# Minibinder substitutions against a DinB family protein

The target is a DinB family protein from a Calditrichota bacterium.

Target sequence: MSQIQEKQSVKSVKHPHLQRLLTENKMVAEASATLVSQFSPAQLNWKPDAKIWSMLENFDHLNIIMGMYFPAMEKHLNMLKSRDLKSTDAFKPTWFGKMFVGIVLPESTRKMKTVGVFVPQQGTKDPEEVMQQFEKNIAQLDQMIFESDGYALNYKKFASPASALVRLTLGEALWLQVAHNHRHLLQAKRLQELSDFPKV

Starting minibinder: QKKTARELLKELMKVMSNGESPEKAMRLLKELAEALEEEGDDEENEMIYMAAGFLAFAATFGDGGGDDYIDFSNMTVEELIKLFQ

Structure prediction before any mutation:
Amino acid sequence: MSQIQEKQSVKSVKHPHLQRLLTENKMVAEASATLVSQFSPAQLNWKPDAKIWSMLENFDHLNIIMGMYFPAMEKHLNMLKSRDLKSTDAFKPTWFGKMFVGIVLPESTRKMKTVGVFVPQQGTKDPEEVMQQFEKNIAQLDQMIFESDGYALNYKKFASPASALVRLTLGEALWLQVAHNHRHLLQAKRLQELSDFPKV
Amino acid sequence: QKKTARELLKELMKVMSNGESPEKAMRLLKELAEALEEEGDDEENEMIYMAAGFLAFAATFGDGGGDDYIDFSNMTVEELIKLFQ
């Protein structure tokens, strides 16, 4: 893609919340590619112990979650578009939305275990396969952020695919995905700082 | 015999902490949502709803491993609710 075409396809979103999300998501995409390019498949699959995720397991987890959430998010966005629910109102997270996203923010000190059904499958992973899927997912997230501009980010909540008990607005769900991706990038990056991290 | 929302929440906390059957965890989440709708709104059920939503959320978006991670298996419902206050 030409530099001019890429600039035009990024075509600045006007909503400040979406501007921040788009900028952060692009930074995460670039930093993830840079991180993975530095290491061998053995290093990318290395685990300090059985309970701590490897670099690739972090990205595979993100792929699982984005694959699960994107259909519901796209359905909601399409509903906003089909009903022409436009708005320039500031993004105003609900109390519950702020609580949920706050847990996964990269700066959050709260550490929660992913359980059972959402844990990445065990075993050695193909770096190319995982990262190609991640790049596709993060580009799809970029597209959803872009397409949300001008629509009512605060209008109605939709049920999380994992549980009807977790309900989010579009603005909250977009924020959640970007923040979650950033958090796991940082978790993956910290593995290289461990004294046991293999040199090859 | 119908289990209460509180009983279902405790069972869910145990199942999710032990890494038991994912199918059982998903079934419990559905049963819990149904129980909360049937029992109606009171202060305890609002707390149970918040705790259940938090568990479902943490199970989805949680981190991998480590000794300093929150262990739900020995946590009371009240302790769980405090995490988002």
């Amino acid at each position: 893609m030409s530099q001019i075409q890429e600039k035009q396809s990024v075509k600045s979103v006007k909503h400040p919340h979406l501007q921040r999300l788009l900028t952060e998501n692009k930074m995460v995409a670039e930093a993830s590619a840079t991180l993975v390019s530095q290491f061998s498949p053995a290093q990318l699959n290395w685990k300090p112990d059985a309970k701590i995720w490897s670099m690739l397991e972090n990205f595979d987890h993100l792929n699982i979650i984005m694959g699960m959430y994107f259909p519901a998010m796209e359905k909601h966005l399409n509903m906003l578009k089909s009903r022409d629910l436009k708005s320039t109102d500031a993004f105003k997270p609900t109390w519950f939305g702020k609580m949920f996203v706050g847990i996964v923010l990269p700066e959050s000190t709260r550490k929660m275990k992913t359980v059972g059904v959402f844990v990445p499958q065990q075993g050695t992973k193909d770096p190319e396969e995982v990262m190609q899927q991640f790049e596709k997912n993060i580009a799809q997230l970029d597209q959803m952020i872009f397409e949300s501009d001008g629509y009512a980010l605060n209008y109605k909540k939709f049920a999380s695919p994992a549980s009807a008990l977790v309900r989010l607005t579009l603005g909250e769900a977009l924020w959640l995905q970007v923040a979650h991706n950033h958090r796991h990038l940082l978790q993956a990056k910290r593995l290289q700082e461990l004294s046991d991290f293999p040199k090859v | 015999q119908k289990k209460t929302a509180r009983e279902l929440l405790k069972e869910l906390m145990k199942v999710m902490s032990n890494g038991e059957s994912p199918e059982k965890a998903m079934r419990l989440l559905k049963e819990l949502a149904e129980a909360l709708e049937e029992e109606g709104d009171d202060e305890e059920n609002e707390m149970i709803y918040m705790a259940a939503g938090f568990l479902a959320f943490a199970a989805t978006f949680g981190d991998g491993g480590g000794d300093d991670y929150i262990d739900f298996s020995n946590m009371t419902v009240e302790e769980l609710i405090k995490l988002f206050q």

Every structure and binding outcome here is computed, and none comes from measurement.

## Round 1: F54D/F61M/G64R

F54D/F61M/G64R scores far below the starting design, the initial reference, and cannot be docked reliably. In the reference, helix 3 residue F54 rests on target I103 and M112, while F61 fills a site lined by target I65, Y69, V104, L176 and H180. Burying aspartate and losing both rings are plausible costs, inseparable here from the arginine at loop position 64.

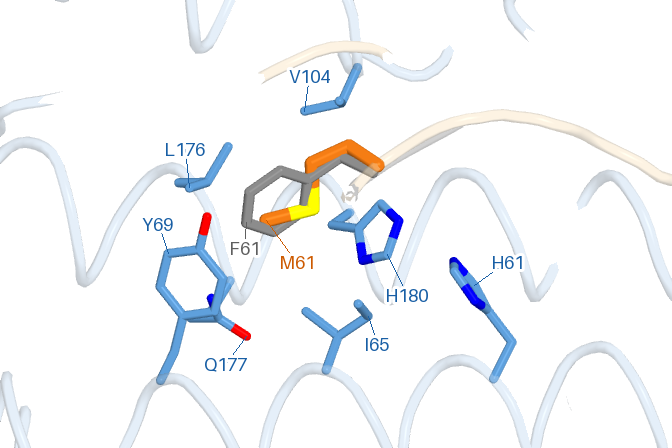
F61M near target I65, Y69 and H180, with the old side chain gray, the new one orange and target residues blue. Dashes in these pictures mark polar contacts in a single prediction; the text counts only contacts that most of the models share.

## Round 2: A33Y

A33Y is predicted to be tolerated, scoring level with the reference. This helix 2 alanine touches target L165, and tyrosine also reaches target A164. The added contact brings no evident benefit, so alanine stays.

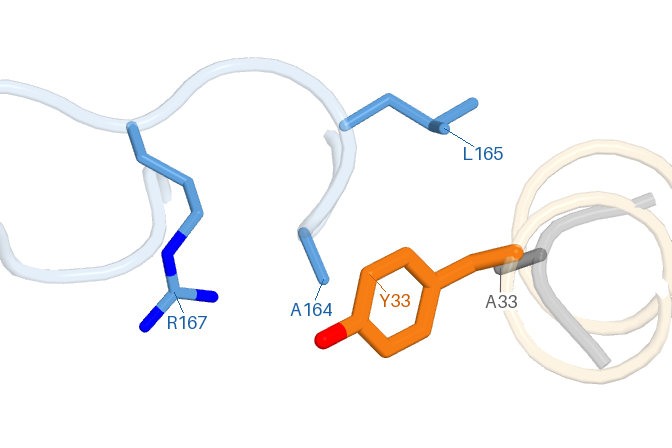
A33Y beside target A164 and L165.

## Round 3: G62M

G62M leaves predicted binding about unchanged and is not kept. The loop glycine's backbone hydrogen bond to target T114 gives way to methionine packing. Backbone bonds form with target V115 and V117, but binder D63's bond to target M112 and binder D68's salt bridge to target K111 disappear, perhaps cancelling the gain.

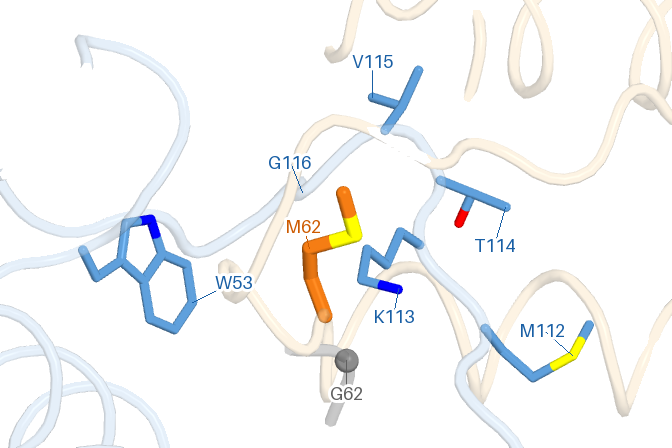
G62M with target M112, T114 and V115.

## Round 4: D63V

D63V is predicted to be damaging, and its placement is uncertain. The loop aspartate forms a salt bridge with target R183, while its backbone pairs with target M112 and T114. Valine cannot replace the charge, and its branching may also disturb the backbone pairing.

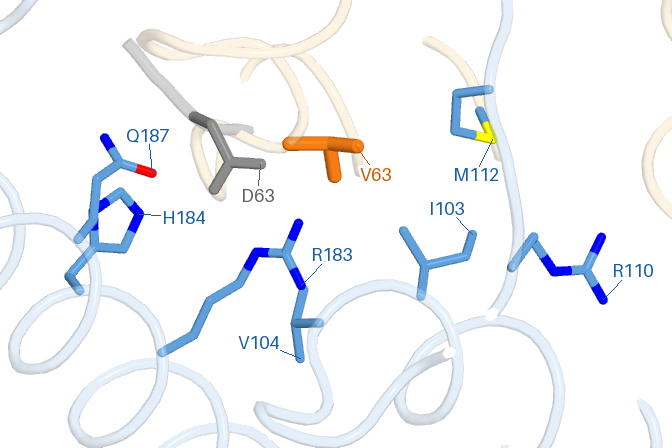
D63V near target M112 and R183.

## Round 5: Y49F/A59K/F61Y

Predicted binding is much weaker with Y49F/A59K/F61Y, and no dependable complex emerges. Within helix 3, Y49 hydrogen-bonds to the backbone of target L165, and A59 lies against target V115. The substitutions remove Y49's hydroxyl, put a long charged chain beside that valine and add a hydroxyl to F61's largely nonpolar site. Any could contribute.

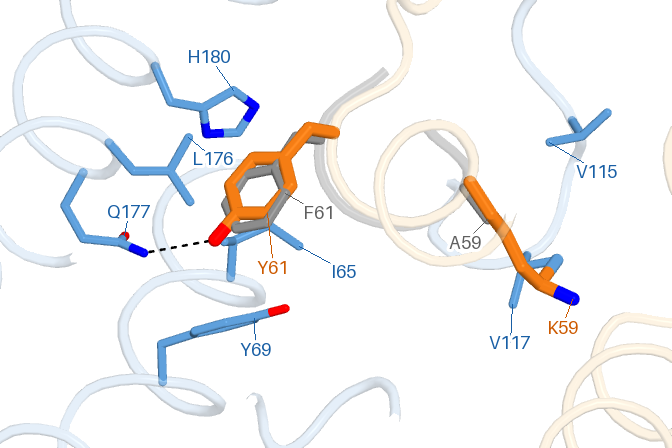
F61Y and A59K with target Y69, V115 and H180.

## Round 6: A56K

A56K is expected to reduce affinity and gives no trustworthy binding mode. This helix 3 alanine only grazes target S163 and V166. The likely explanation is that the gap cannot accommodate a long, charged side chain.

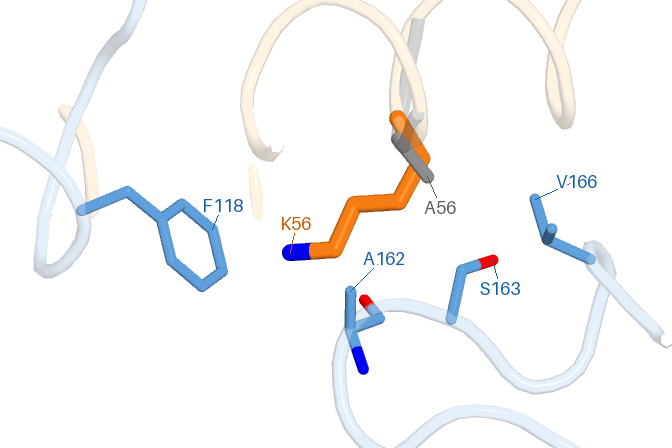
A56K near target S163 and V166.

## Round 7: A33G/A56S/A59P/G62S

A33G/A56S/A59P/G62S is a poorer predicted binder, with no settled position on the target. Glycine removes the methyl that meets target L165, and proline may distort helix 3 beside target V115. The serines add polarity near target V166 and T114, but individual effects are unresolved.

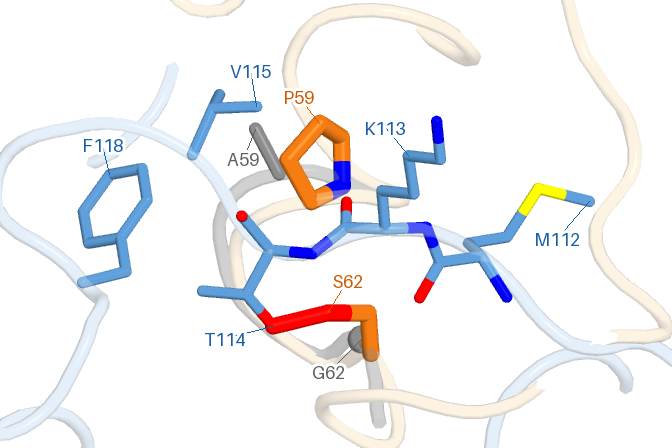
G62S and A59P with target T114 and V115.

## Round 8: M26V/G53E/G64H

M26V/G53E/G64H scores below the reference, and the model cannot place it reliably. All three original residues make only glancing contact: M26 with target A162, G53 with target F100, L165 and V166, and G64 around target W53. Glutamate facing that hydrophobic patch is a plausible liability, as is losing a flexible loop glycine.

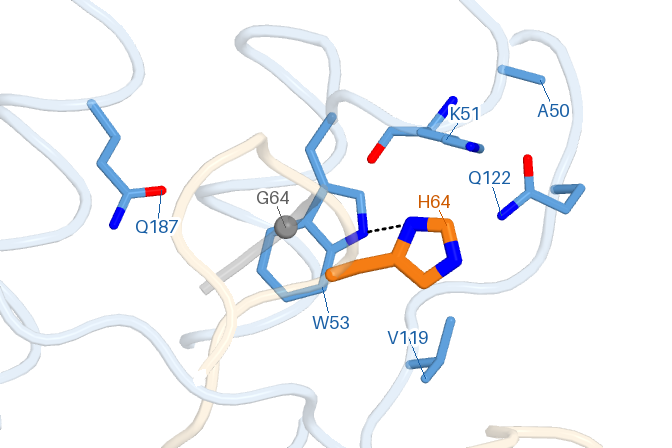
G64H near target K51, W53 and Q187.

## Round 9: M26E/F61Y/I70V

M26E/F61Y/I70V weakens predicted binding and leaves the docking ambiguous. It puts a charge near target A162 and shortens the loop side chain resting on target M112. Tyrosine again replaces F61 and may suit its site poorly, although other substitutions accompany it both times.

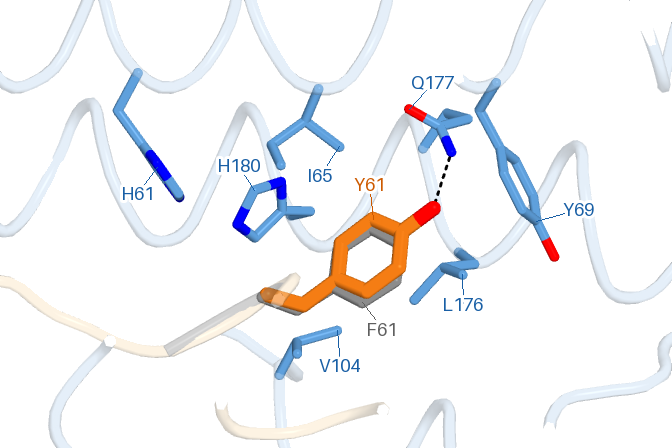
F61Y among target I65, Y69, L176 and H180.

## Round 10: F57Y/A58Q/D63S/L83M

F57Y/A58Q/D63S/L83M is predicted to be severely damaging, without a credible bound structure. Helix 3 residue F57 sits among target F100, I103, V104, V166 and L176, where a hydroxyl may be unwelcome. Glutamine could crowd target M112, and serine gives up the salt bridge to target R183. L83 bonds to target R110 through its backbone, which methionine could also do.

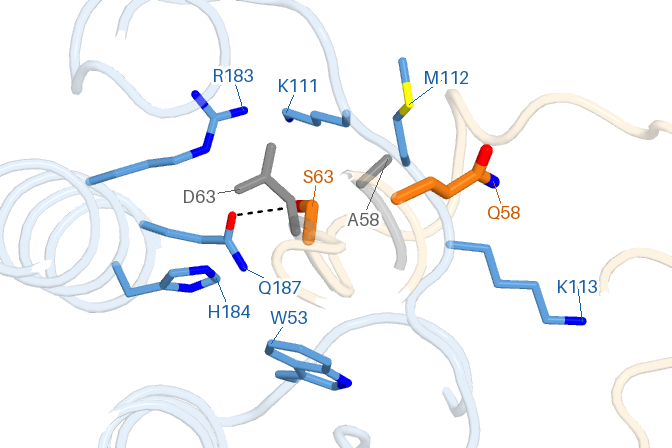
D63S and A58Q near target M112 and R183.

## Round 11: A52E/A59R/D63G/D68S

A52E/A59R/D63G/D68S scores far below the reference, and its orientation is unresolved. Charges replace alanines near hydrophobic target L165 and V115, while the acidic partners of target R183 and K111 are removed. Round 4 suggests that losing D63 explains part of the drop.

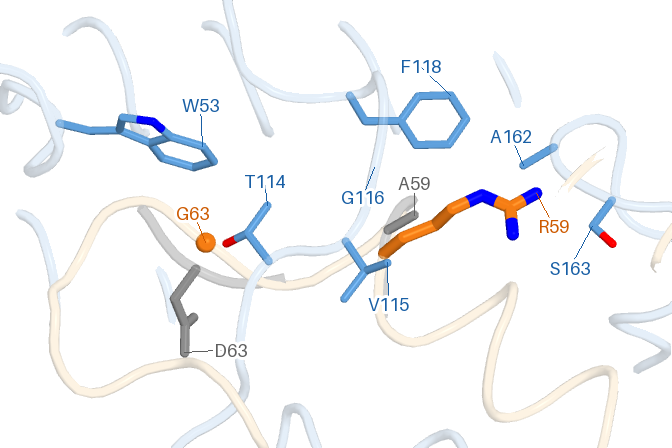
D63G and A59R with target T114, V115 and F118.

## Round 12: T60Y

T60Y is predicted to be neutral and is not adopted. Threonine, in helix 3, contacts target Y69, F118 and A162. Tyrosine trades target Y69 for target I65 and M68, suggesting room for bulk but little reward for a ring.

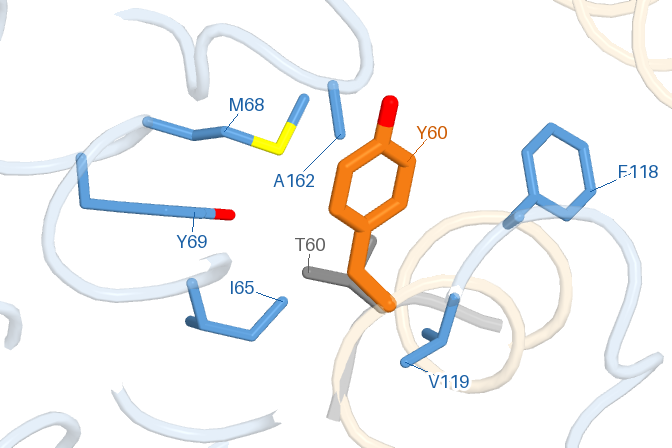
T60Y with target I65, M68, F118 and A162.

## Round 13: F57V/G65P/L83Y

F57V/G65P/L83Y is a far better predicted binder and becomes the reference. V57 keeps contact with target F100, I103 and V166 but no longer reaches target V104 or L176. Binder F54 now leans on target M99 and F100 and leaves target M112.

In the loop, P65 exchanges glycine's backbone bond to target K51 for packing against target K51, W53 and V119. In helix 4, Y83 retains the backbone bond to target R110, lies against that arginine and hydrogen-bonds to the backbone of target K111. A better-seated helix, stiffer loop or added anchor could each explain the gain.

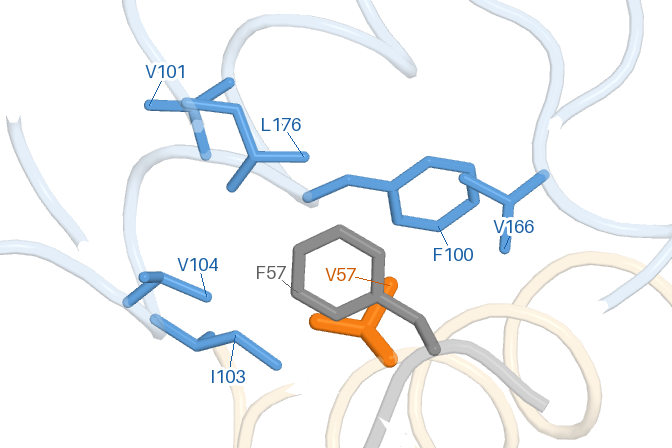
F57V among target F100, I103 and V166.

## Round 14: G53A

G53A is expected to enhance affinity and is carried forward. Where glycine scarcely reached the target, the new methyl meets target F100 and L165, and binder M50 and F54 gain contact with target W95. Alanine probably fills a small hydrophobic gap while stabilizing helix 3, a job the glutamate of round 8 would suit poorly.

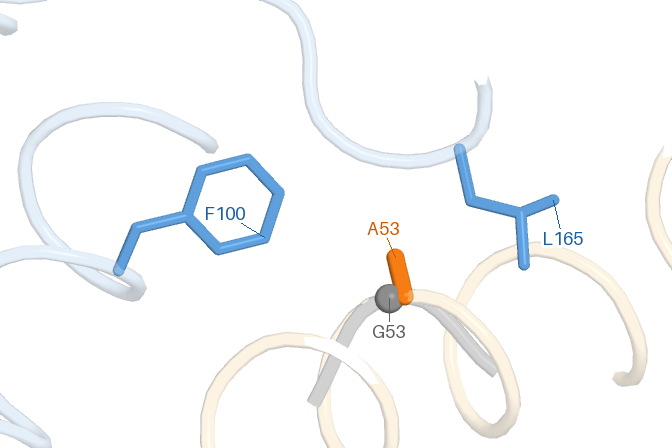
G53A against target F100 and L165.

## Round 15: P22G/A52S/T60I/D68E

Predicted binding is stronger with P22G/A52S/T60I/D68E, making it the new reference. Threonine 60 now touches target F118 and A162, and isoleucine adds target Y69, offering a nonpolar surface with the same branching. S52 sits closer against target L165, and binder A59 and G62 gain backbone bonds to target V115 and T114.

Meanwhile, G22 gives up proline's packing on target V115 and V119, and E68 loses the salt bridge to target K111. Those contacts appear dispensable here, but no single substitution can take the credit.

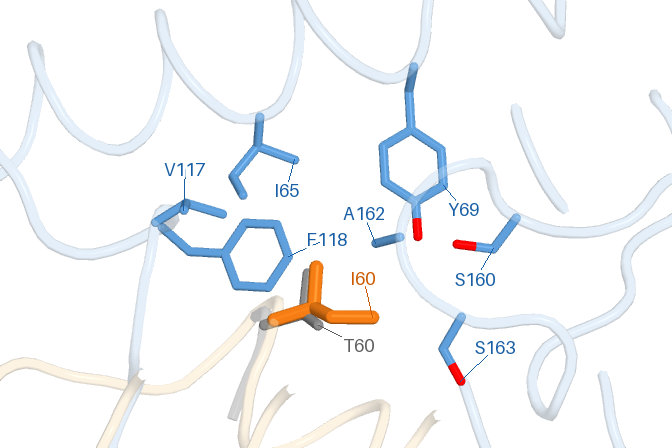
T60I with target Y69, F118 and A162.

## Round 16: F61E/D63E/F72Q

F61E/D63E/F72Q scores far below the reference, and the binder shifts. E61 abandons phenylalanine's hydrophobic contacts for hydrogen bonds to target H180 and H184 and a salt bridge to target R183. E63 pairs with target K51, losing aspartate's links to target M112, T114, R183 and Q187. Q72, replacing a peripheral loop residue, reaches target M112 and K113. The new polar contacts apparently cannot repay the lost burial and backbone pairing.

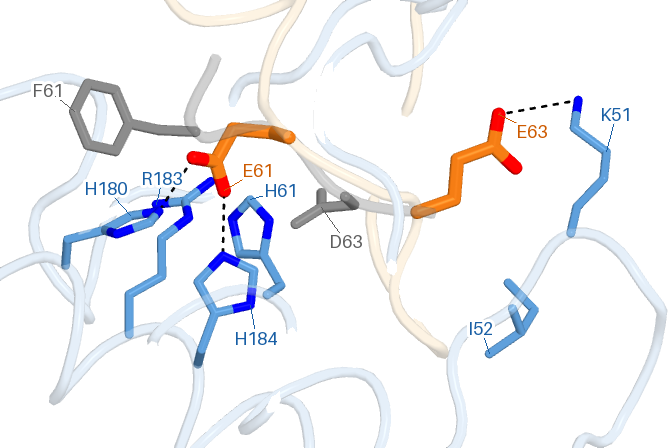
F61E and D63E near target K51, H180 and R183, with the old binder laid onto the new pose.

## Round 17: I60L/G64Y/Y69R

I60L/G64Y/Y69R is expected to reduce affinity sharply. L60 loses contact with target Y69. Binder Y69 lay against target K113, which Y64 now touches, and R69 brings positive charge close to target K51. Binder G62 also loses its backbone bonds to target T114 and H184. Repulsion and a disturbed loop are plausible causes.

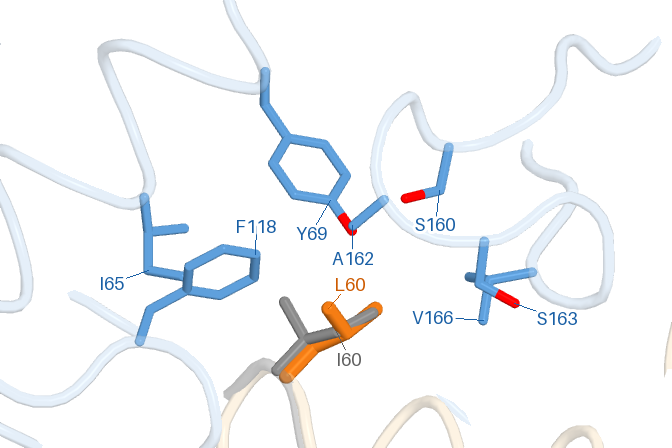
I60L with target Y69, F118 and A162.

## Final design

The best design comes from round 15 and carries P22G/A52S/G53A/F57V/T60I/G65P/D68E/L83Y. It scores far above the start, with a confidently modelled interface.

Final sequence: QKKTARELLKELMKVMSNGESGEKAMRLLKELAEALEEEGDDEENEMIYMASAFLAVAAIFGDGPGDEYIDFSNMTVEELIKYFQ

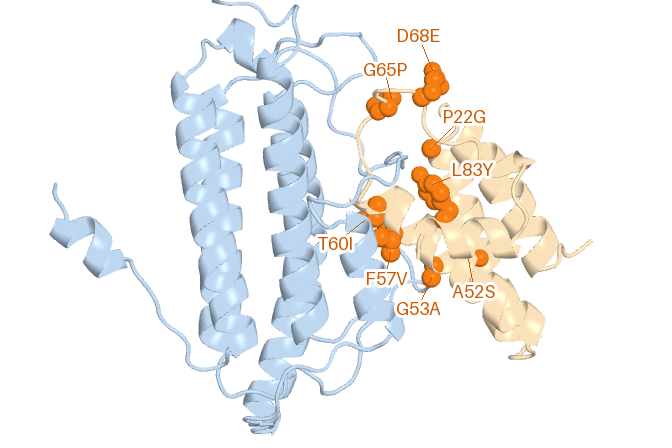
The final complex, with the target pale blue, the binder pale orange and side chains that differ from the start as orange spheres.

## What the predictions favor

The predictions favor a mostly hydrophobic face on binder helix 3. M50 and F54 cover the target patch around W95 to I103, and Y49 bonds to the backbone of target L165. Compact A53, V57 and I60 fit against target F100, V166 and F118 respectively, while F61 occupies the site between target I65 and H180. Positions 56, 58 and 59 appear best kept small.

In the binder loop, the preferred arrangement has backbone bonds to target M112 and T114, aspartate at 63 facing target R183, glycine at 64 and proline at 65 against target W53. Tyrosine at 83 adds an anchor at target R110 and K111.

Avoid charges on the hydrophobic face, proline within helix 3, loss of F61 or D63, and positive charge near target K51. Extra bulk at 33, 60 or 62 brings no predicted gain by itself. Only the benefit of G53A and the costs of A56K and D63V are isolated; the other preferences are inferred from contacts and combined substitutions.